Mutations in a minibinder against Staphylococcus aureus DNA polymerase III subunit delta

The starting design was an 80-residue, three-helix minibinder modelled against a largely helical sequence from DNA polymerase III subunit delta, possibly a single domain. All structures and binding outcomes described here were computed, not measured.

Target sequence: VHTRRKKEQAIHLVKDLITMKEEPIKLLALITSNYRLFYQCKILSQKGYSGQQIAKTIGVHPYRVKLALGQVRHYQLDELLNIIDACAETDYKLKSSYMDKQLILELFILSL

Starting binder sequence: DEEDEEDRETVEILLALLKFLAEYQDAEDESDRNLFSLVMTLAYDYMVELTPSTDPEIREEVYALWDMFMEVWDRWEDRR

Folding the sequences together gives this model.
């Protein structure tokens, strides 16, 4: 009950962002960019790079890398690749589908 | 002005995102973890977007939101 209610609340908050602040294509690009950052941080961390070395290598602010490293501890590389693949599929749908763009992105967010 | 009005709407949404993150410390399901990461990402990006605001009231709120974000993140990291 509590977990399901929290997930529904999060979805409503993100829908508000989509409808009021961001176009679906731009929001998906943001999401995609962040999961690609997670993948890069995970790979480089496994190769022994420090957070500062990662930030310098990929050209991202060190604090953003620190946050990403904390988040990627909970992911496997395959999970990140699957999410990135889903982002790419959703991007294709947004650019080529007859369906409403907001609905396409909402369905993607629900599948996360 | 119109830019300030949009920034206030963003502050309200950002506060709701941070309250969600503060309550979402028991991310046990894979899908719940992904939503937590998404909300964290959006919250960070919006705080960065709001940080250069010149409206004094918005700036004060954004500073408080940064403090809240870092507290939420520290608690989440400490759970591990």
């Amino acid at each position: 009950v509590h977990t399901r209610r929290k997930k529904e609340q999060a979805i409503h908050l993100v829908k508000d962002l989509i409808t009021m602040k961001e176009e679906p294509i731009k929001l998906l690009a943001l999401i995609t960019s962040n999961y690609r950052l997670f993948y890069q941080c995970k790979i480089l961390s496994q190769k022994g790079y420090s957070g500062q070395q990662i930030a310098k290598t990929i050209g991202v602010h060190p604090y953003r890398v620190k946050l990403a490293l904390g988040q990627v501890r909970h992911y496997q590389l395959d999970e990140l690749l699957n999410i990135i693949d889903a982002c790419a599929e959703t991007d294709y749908k947004l650019k080529s589908s007859y369906m409403d763009k907001q609905l396409i992105l909402e369905l993607f967010i629900l599948s996360l | 002005d119109e830019e300030d009005e949009e920034d206030r709407e963003t502050v309200e949404i950002l506060l709701a995102l941070l309250k969600f993150l503060a309550e979402y410390q028991d991310a046990e399901d894979e899908s719940d973890r992904n939503l937590f990461s998404l909300v964290m990402t959006l919250a960070y990006d919006y705080m960065v977007e709001l940080t250069p605001s010149t409206d004094p009231e918005i700036r004060e709120e954004v500073y408080a939101l940064w403090d809240m974000f870092m507290e939420v993140w520290d608690r989440w990291e400490d759970r591990r």

The binder's first helix lay against target Lys6, Ala10, Leu13, Leu17 and Lys21. Its second ran across target Leu17, Ile31, Phe38 and Tyr75, and its third covered target Leu67, Gly70, Gln71 and His74. Each step mutated the binder and was compared with the baseline, the best design up to that point.

Step 1 combined Glu6Lys and Leu42Lys, and predicted affinity fell sharply. No reliable complex emerged. Binder Glu6 had only grazed target Lys21, whereas binder Leu42, in helix 2, had rested against target Leu17. Placing a charge in that nonpolar contact was the likelier cause, although neither mutation was tested alone.

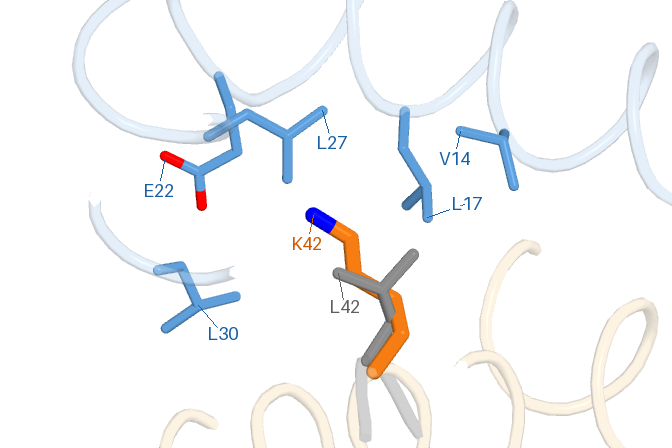
Leu42Lys, overlaid on the earlier pose near target Val14, Leu17, Glu22, Leu27 and Leu30, with the old side chain gray, the new one orange and target residues blue. Each close-up shows one of several predicted models, with close polar atoms joined by dashes; a bond that most other predictions lack is treated as absent in the text.

With Phe20His in place in step 2, the binder was predicted to bind less well. The helix 1 phenylalanine had lain against target Lys6 and Ala10. Histidine instead met target His12 and Leu13 and hydrogen-bonded to Asp16, which apparently did not compensate for losing the larger, less polar ring.

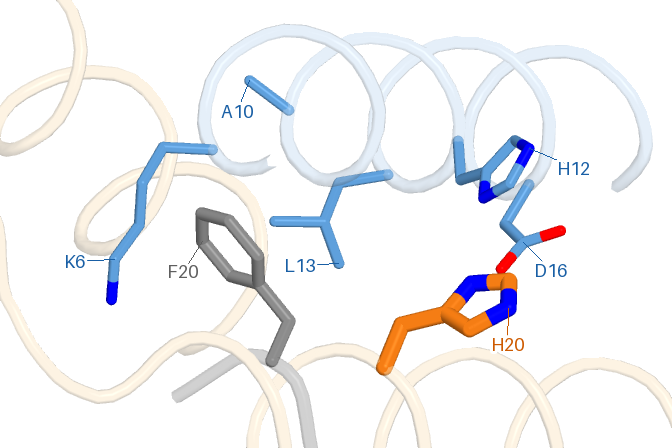
Phe20His with target Lys6, Ala10, His12, Leu13 and Asp16.

Introduced together in step 3, Ile13Trp and Leu35Asp severely impaired predicted binding, leaving no dependable pose. Binder Ile13 had touched target Leu17 and Lys21, and binder Leu35 had touched target Lys7. Tryptophan may have been too bulky, or aspartate too short and polar to replace the leucine contact.

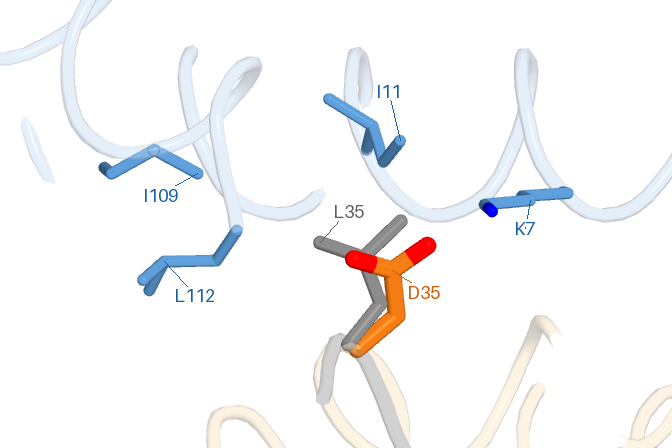
Leu35Asp with target Lys7, Ile11, Ile109 and Leu112.

For Ser37Ala and Trp73Tyr in step 4, the computed outlook was positive. Alanine, which favors helices, kept the contact with target Phe38 but gave up serine's hydrogen bond to target Tyr75. In helix 3, tyrosine stayed against target Leu67, exchanged target Gly70 for Gln71 and hydrogen-bonded to the Leu67 backbone. Either change could have helped, and both entered the baseline.

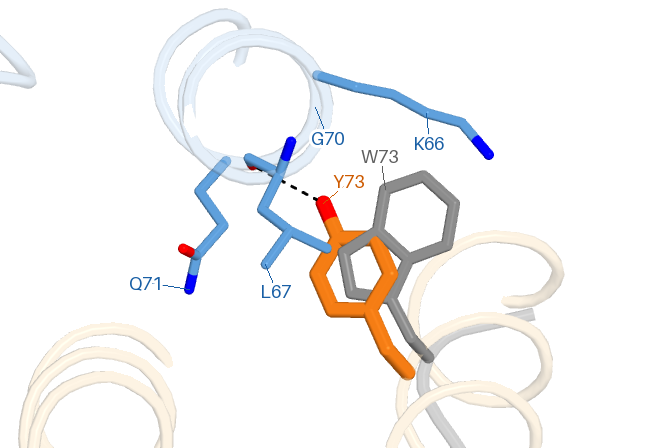
Trp73Tyr with target Lys66, Leu67, Gly70 and Gln71.

The predicted outcome of Glu77Val in step 5 was essentially a tie with the baseline. The helix 3 salt bridge to target Arg73 gave way to contacts with target Gly70 and Arg73 and backbone hydrogen bonds to Arg73 and His74. The pose shifted, and the mutation was not kept.

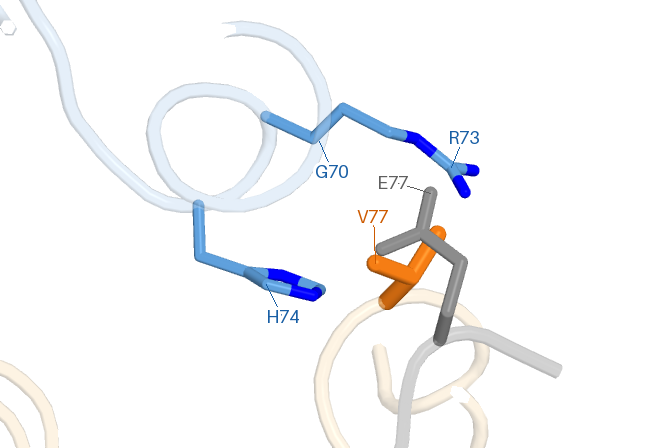
Glu77Val with target Gly70, Arg73 and His74.

Step 6 combined Phe20Val, Glu23Lys, Leu38Trp and Arg80Met, and predicted affinity dropped steeply. The binder could not be placed with confidence. Valine removed a ring spanning target Lys6, Gln9, Ala10 and Leu13, and tryptophan may have crowded target Ile31, where leucine had fitted. Binder Glu23 had been marginal to the interface, and binder Arg80 had touched target His74. No single cause was isolated.

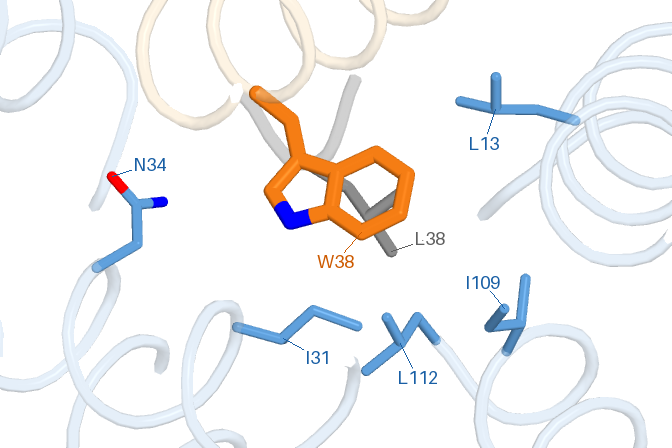
Leu38Trp with target Leu13, Ile31, Asn34, Ile109 and Leu112.

With Arg33Ser and Phe36Ser in step 7, the binder was expected to bind far worse. No credible pose was found. Binder Arg33 had lain along target His74 and Tyr75 and formed a salt bridge with Glu79, a role serine lacks the length and charge to fill. Binder Phe36 only brushed target Gln71, though it may also have supported the fold.

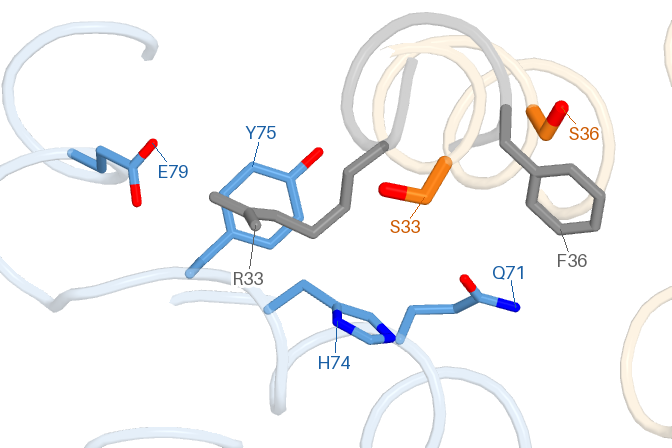
Arg33Ser and Phe36Ser with target Gln71, His74, Tyr75 and Glu79.

Introduced in step 8, Leu42Phe and Phe69Leu greatly weakened predicted binding. Binder Leu42 had contacted target Leu30, and phenylalanine also reached target Leu17, Leu27 and Ile31. In helix 3, however, leucine scarcely reached target Leu67, where the ring had covered both Tyr63 and Leu67. Crowding at one site or lost coverage at the other may have outweighed the added contacts.

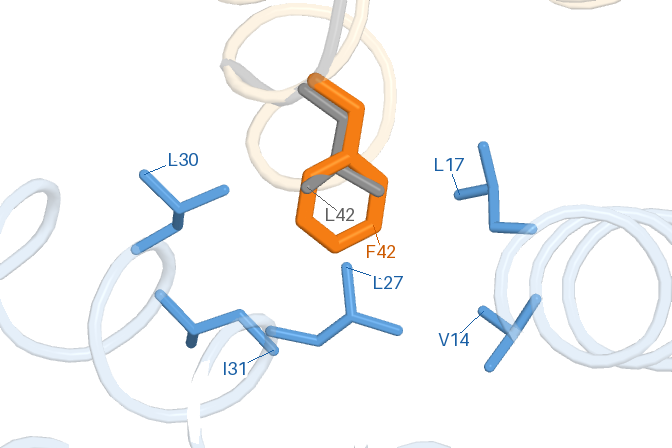
Leu42Phe with target Val14, Leu17, Leu27, Leu30 and Ile31.

For Asp45Tyr in step 9, the modelled outlook was favorable. The helix 2 aspartate had hardly reached target Leu30. Tyrosine lay against target Leu30 and Lys26 and hydrogen-bonded to the lysine, suggesting that a ring with a polar tip suited this mixed surface. It joined the baseline.

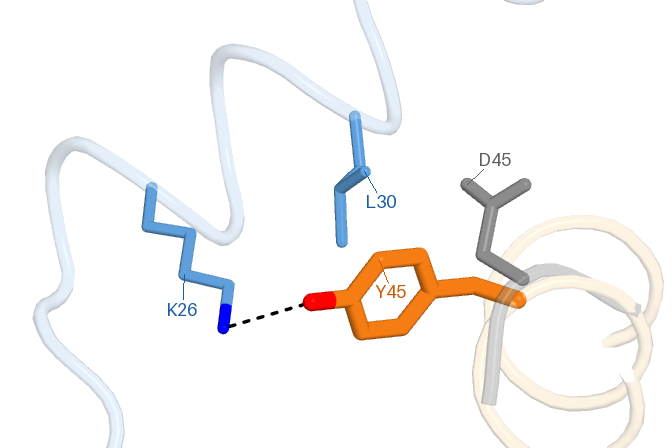
Asp45Tyr with target Lys26 and Leu30.

The predicted outcome of Leu17Met and Glu49Lys in step 10 was a gain over the baseline. Methionine kept leucine's contact with target Leu13, and binder Val39 now touched that residue too. Binder Glu49 had lacked a steady partner, and its replacement sat near the like-charged target Lys26. The contacts did not readily explain the gain. Both mutations were carried forward.

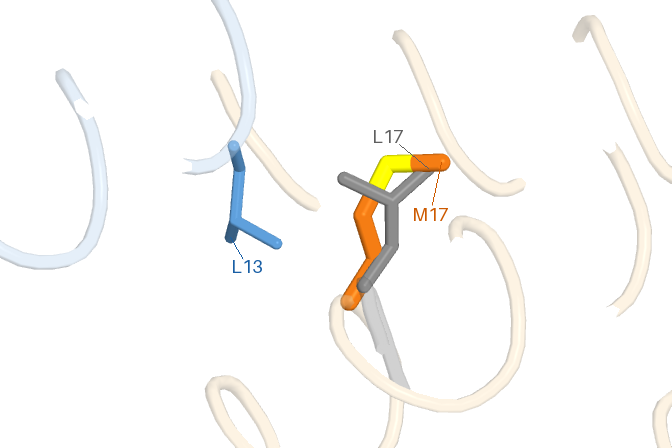
Leu17Met with target Leu13.

Step 11 combined Glu6Arg, Thr10Ile, Thr41Gly and Arg80Met, and predicted affinity rose. In place of a glancing contact, binder Arg6 hydrogen-bonded to the target Met20 backbone and formed a salt bridge with target Glu22. Binder Ile10 lost threonine's contact with target Met20, Gly41 lost the hydrogen bond to target Asn34, and Met80 stayed against target His74 without hydrogen-bonding. The arginine was a plausible but unproven source of the gain. All four were retained.

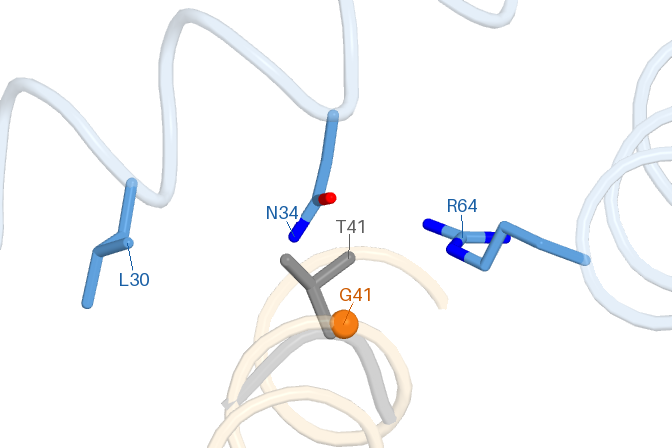
Thr41Gly with target Leu30, Asn34 and Arg64.

With Leu38Ile and Glu60Ala in step 12, the binder was predicted to bind about equally well. Isoleucine kept the contact with target Ile31 and added Ile109, suggesting room for a similarly sized aliphatic group. Neither residue at binder position 60 engaged the target steadily. The baseline stood.

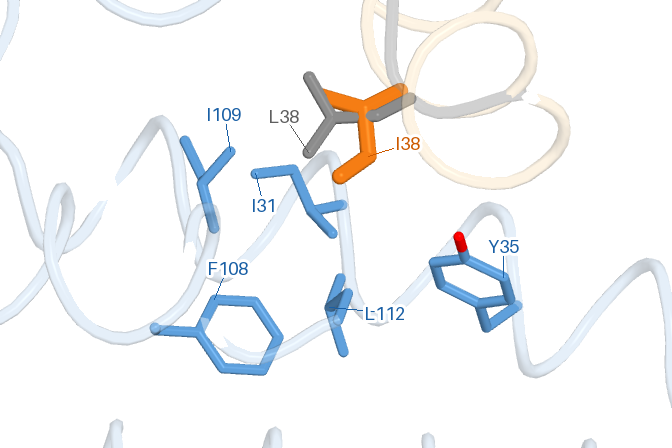
Leu38Ile with target Ile31, Tyr35, Phe108, Ile109 and Leu112.

Introduced in step 13, Tyr24Asp had little effect on predicted binding. This loop tyrosine had no lasting partner by then, whereas aspartate formed a salt bridge with target Lys6. Helix 1 contacts with target Lys6 and Leu17 were lost, perhaps offsetting it, and the mutation was set aside.

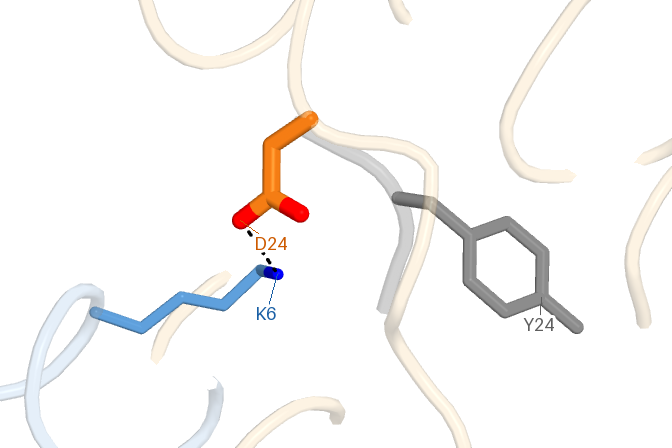
Tyr24Asp with target Lys6, the old binder overlaid on the new pose.

For Gln25Met and Arg33Trp in step 14, the computed outlook was negative. Binder position 25 lost only a faint contact with target Lys6. Tryptophan still touched target His74 and kept a backbone hydrogen bond to Tyr75, but lacked arginine's bond to the His74 backbone and its salt bridge with target Glu79. As in step 7, losing the arginine was the likelier cause.

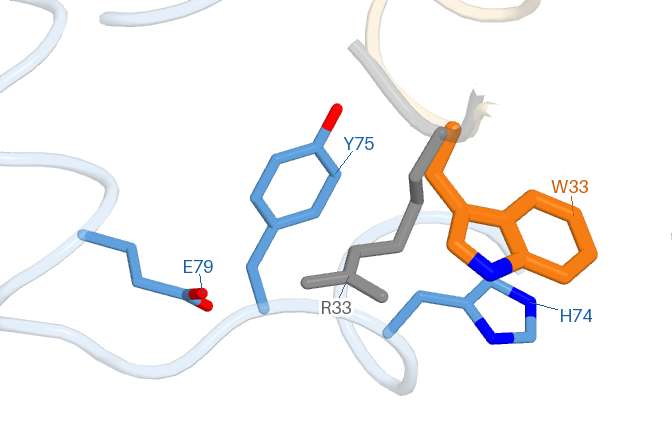
Arg33Trp with target His74, Tyr75 and Glu79.

The predicted outcome of Met70Glu in step 15 was level with the baseline. Both side chains at this helix 3 position only skimmed target Tyr63, so the new charge probably had little to act on. It was not adopted.

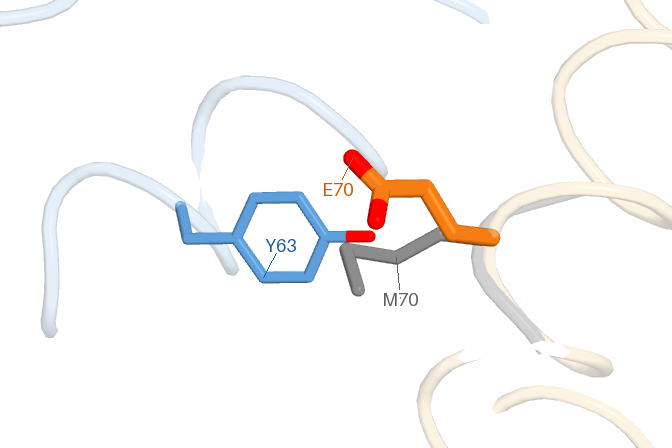
Met70Glu with target Tyr63.

Step 16 tested Met80Gln, and predicted affinity stayed flat. Glutamine at the binder's C terminus lay against target His74 as methionine had, suggesting tolerance of polar and nonpolar side chains alike. Methionine was kept.

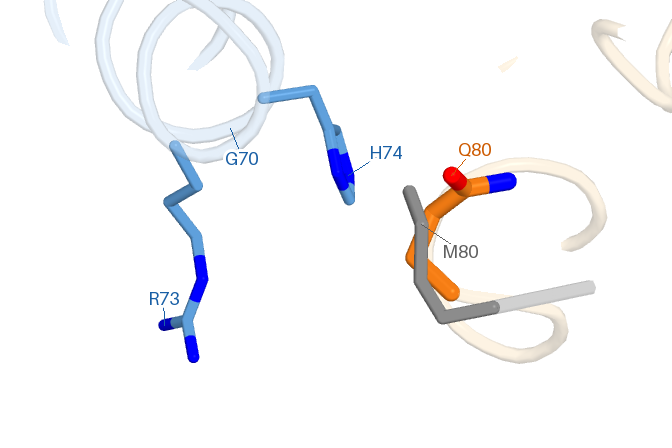
Met80Gln with target Gly70, Arg73 and His74.

With Glu9Gly and Glu77Val in step 17, the binder was expected to bind much as before. Glycine gave up most of the helix 1 contact with target Met20, which binder Ile10 now touched. Valine again removed the salt bridge to target Arg73, reinforcing the inference that it was dispensable. Neither mutation was kept.

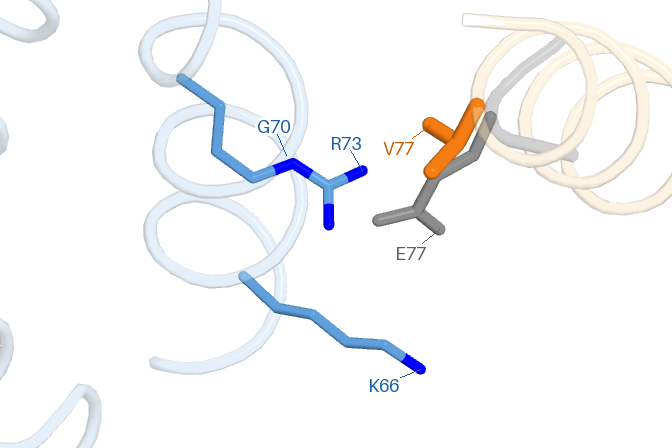
Glu77Val with target Lys66, Gly70 and Arg73.

The best design was therefore that of step 11, carrying Glu6Arg, Thr10Ile, Leu17Met, Ser37Ala, Thr41Gly, Asp45Tyr, Glu49Lys, Trp73Tyr and Arg80Met. It was predicted to bind far better than the starting design, with a confidently modelled interface.

Final binder sequence: DEEDERDREIVEILLAMLKFLAEYQDAEDESDRNLFALVMGLAYYYMVKLTPSTDPEIREEVYALWDMFMEVYDRWEDRM

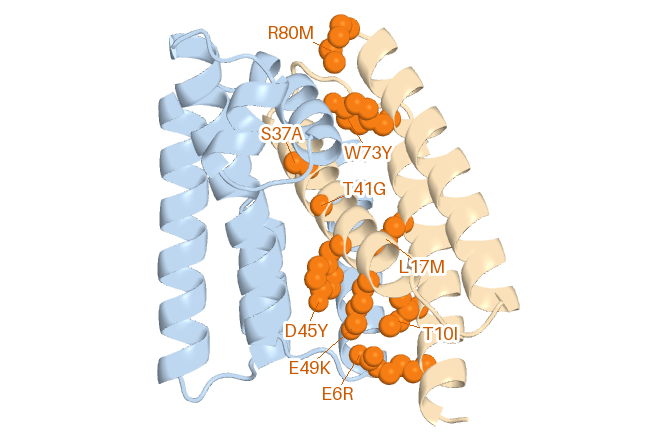
The final complex, with the target pale blue, the binder pale orange and side chains that differ from the start as orange spheres.

Overall, the predictions favored a nonpolar core with polar contacts at its edges. The clearest evidence, from single mutations, supported binder Phe20 over target Lys6, Ala10 and Leu13, and binder Tyr45 against target Lys26 and Leu30. Combined mutations pointed to leucine or isoleucine at binder position 38 against target Ile31, leucine at 42 against target Leu30, and aromatic rings at 69 and 73 against target Leu67. They also favored arginine at binder positions 33 and 6, paired with target Glu79 and Glu22, respectively.

The predictions disfavored variants that shrank binder Phe20 or Phe69, replaced Arg33, put a charge at binder position 35 or 42, or added bulk at 13, 38 or 42, although most such changes were tested only in combination. Binder positions 9, 24, 60, 70, 77 and 80 tolerated substitution, and making or breaking a salt bridge to target Lys6 or Arg73 left predicted binding about the same.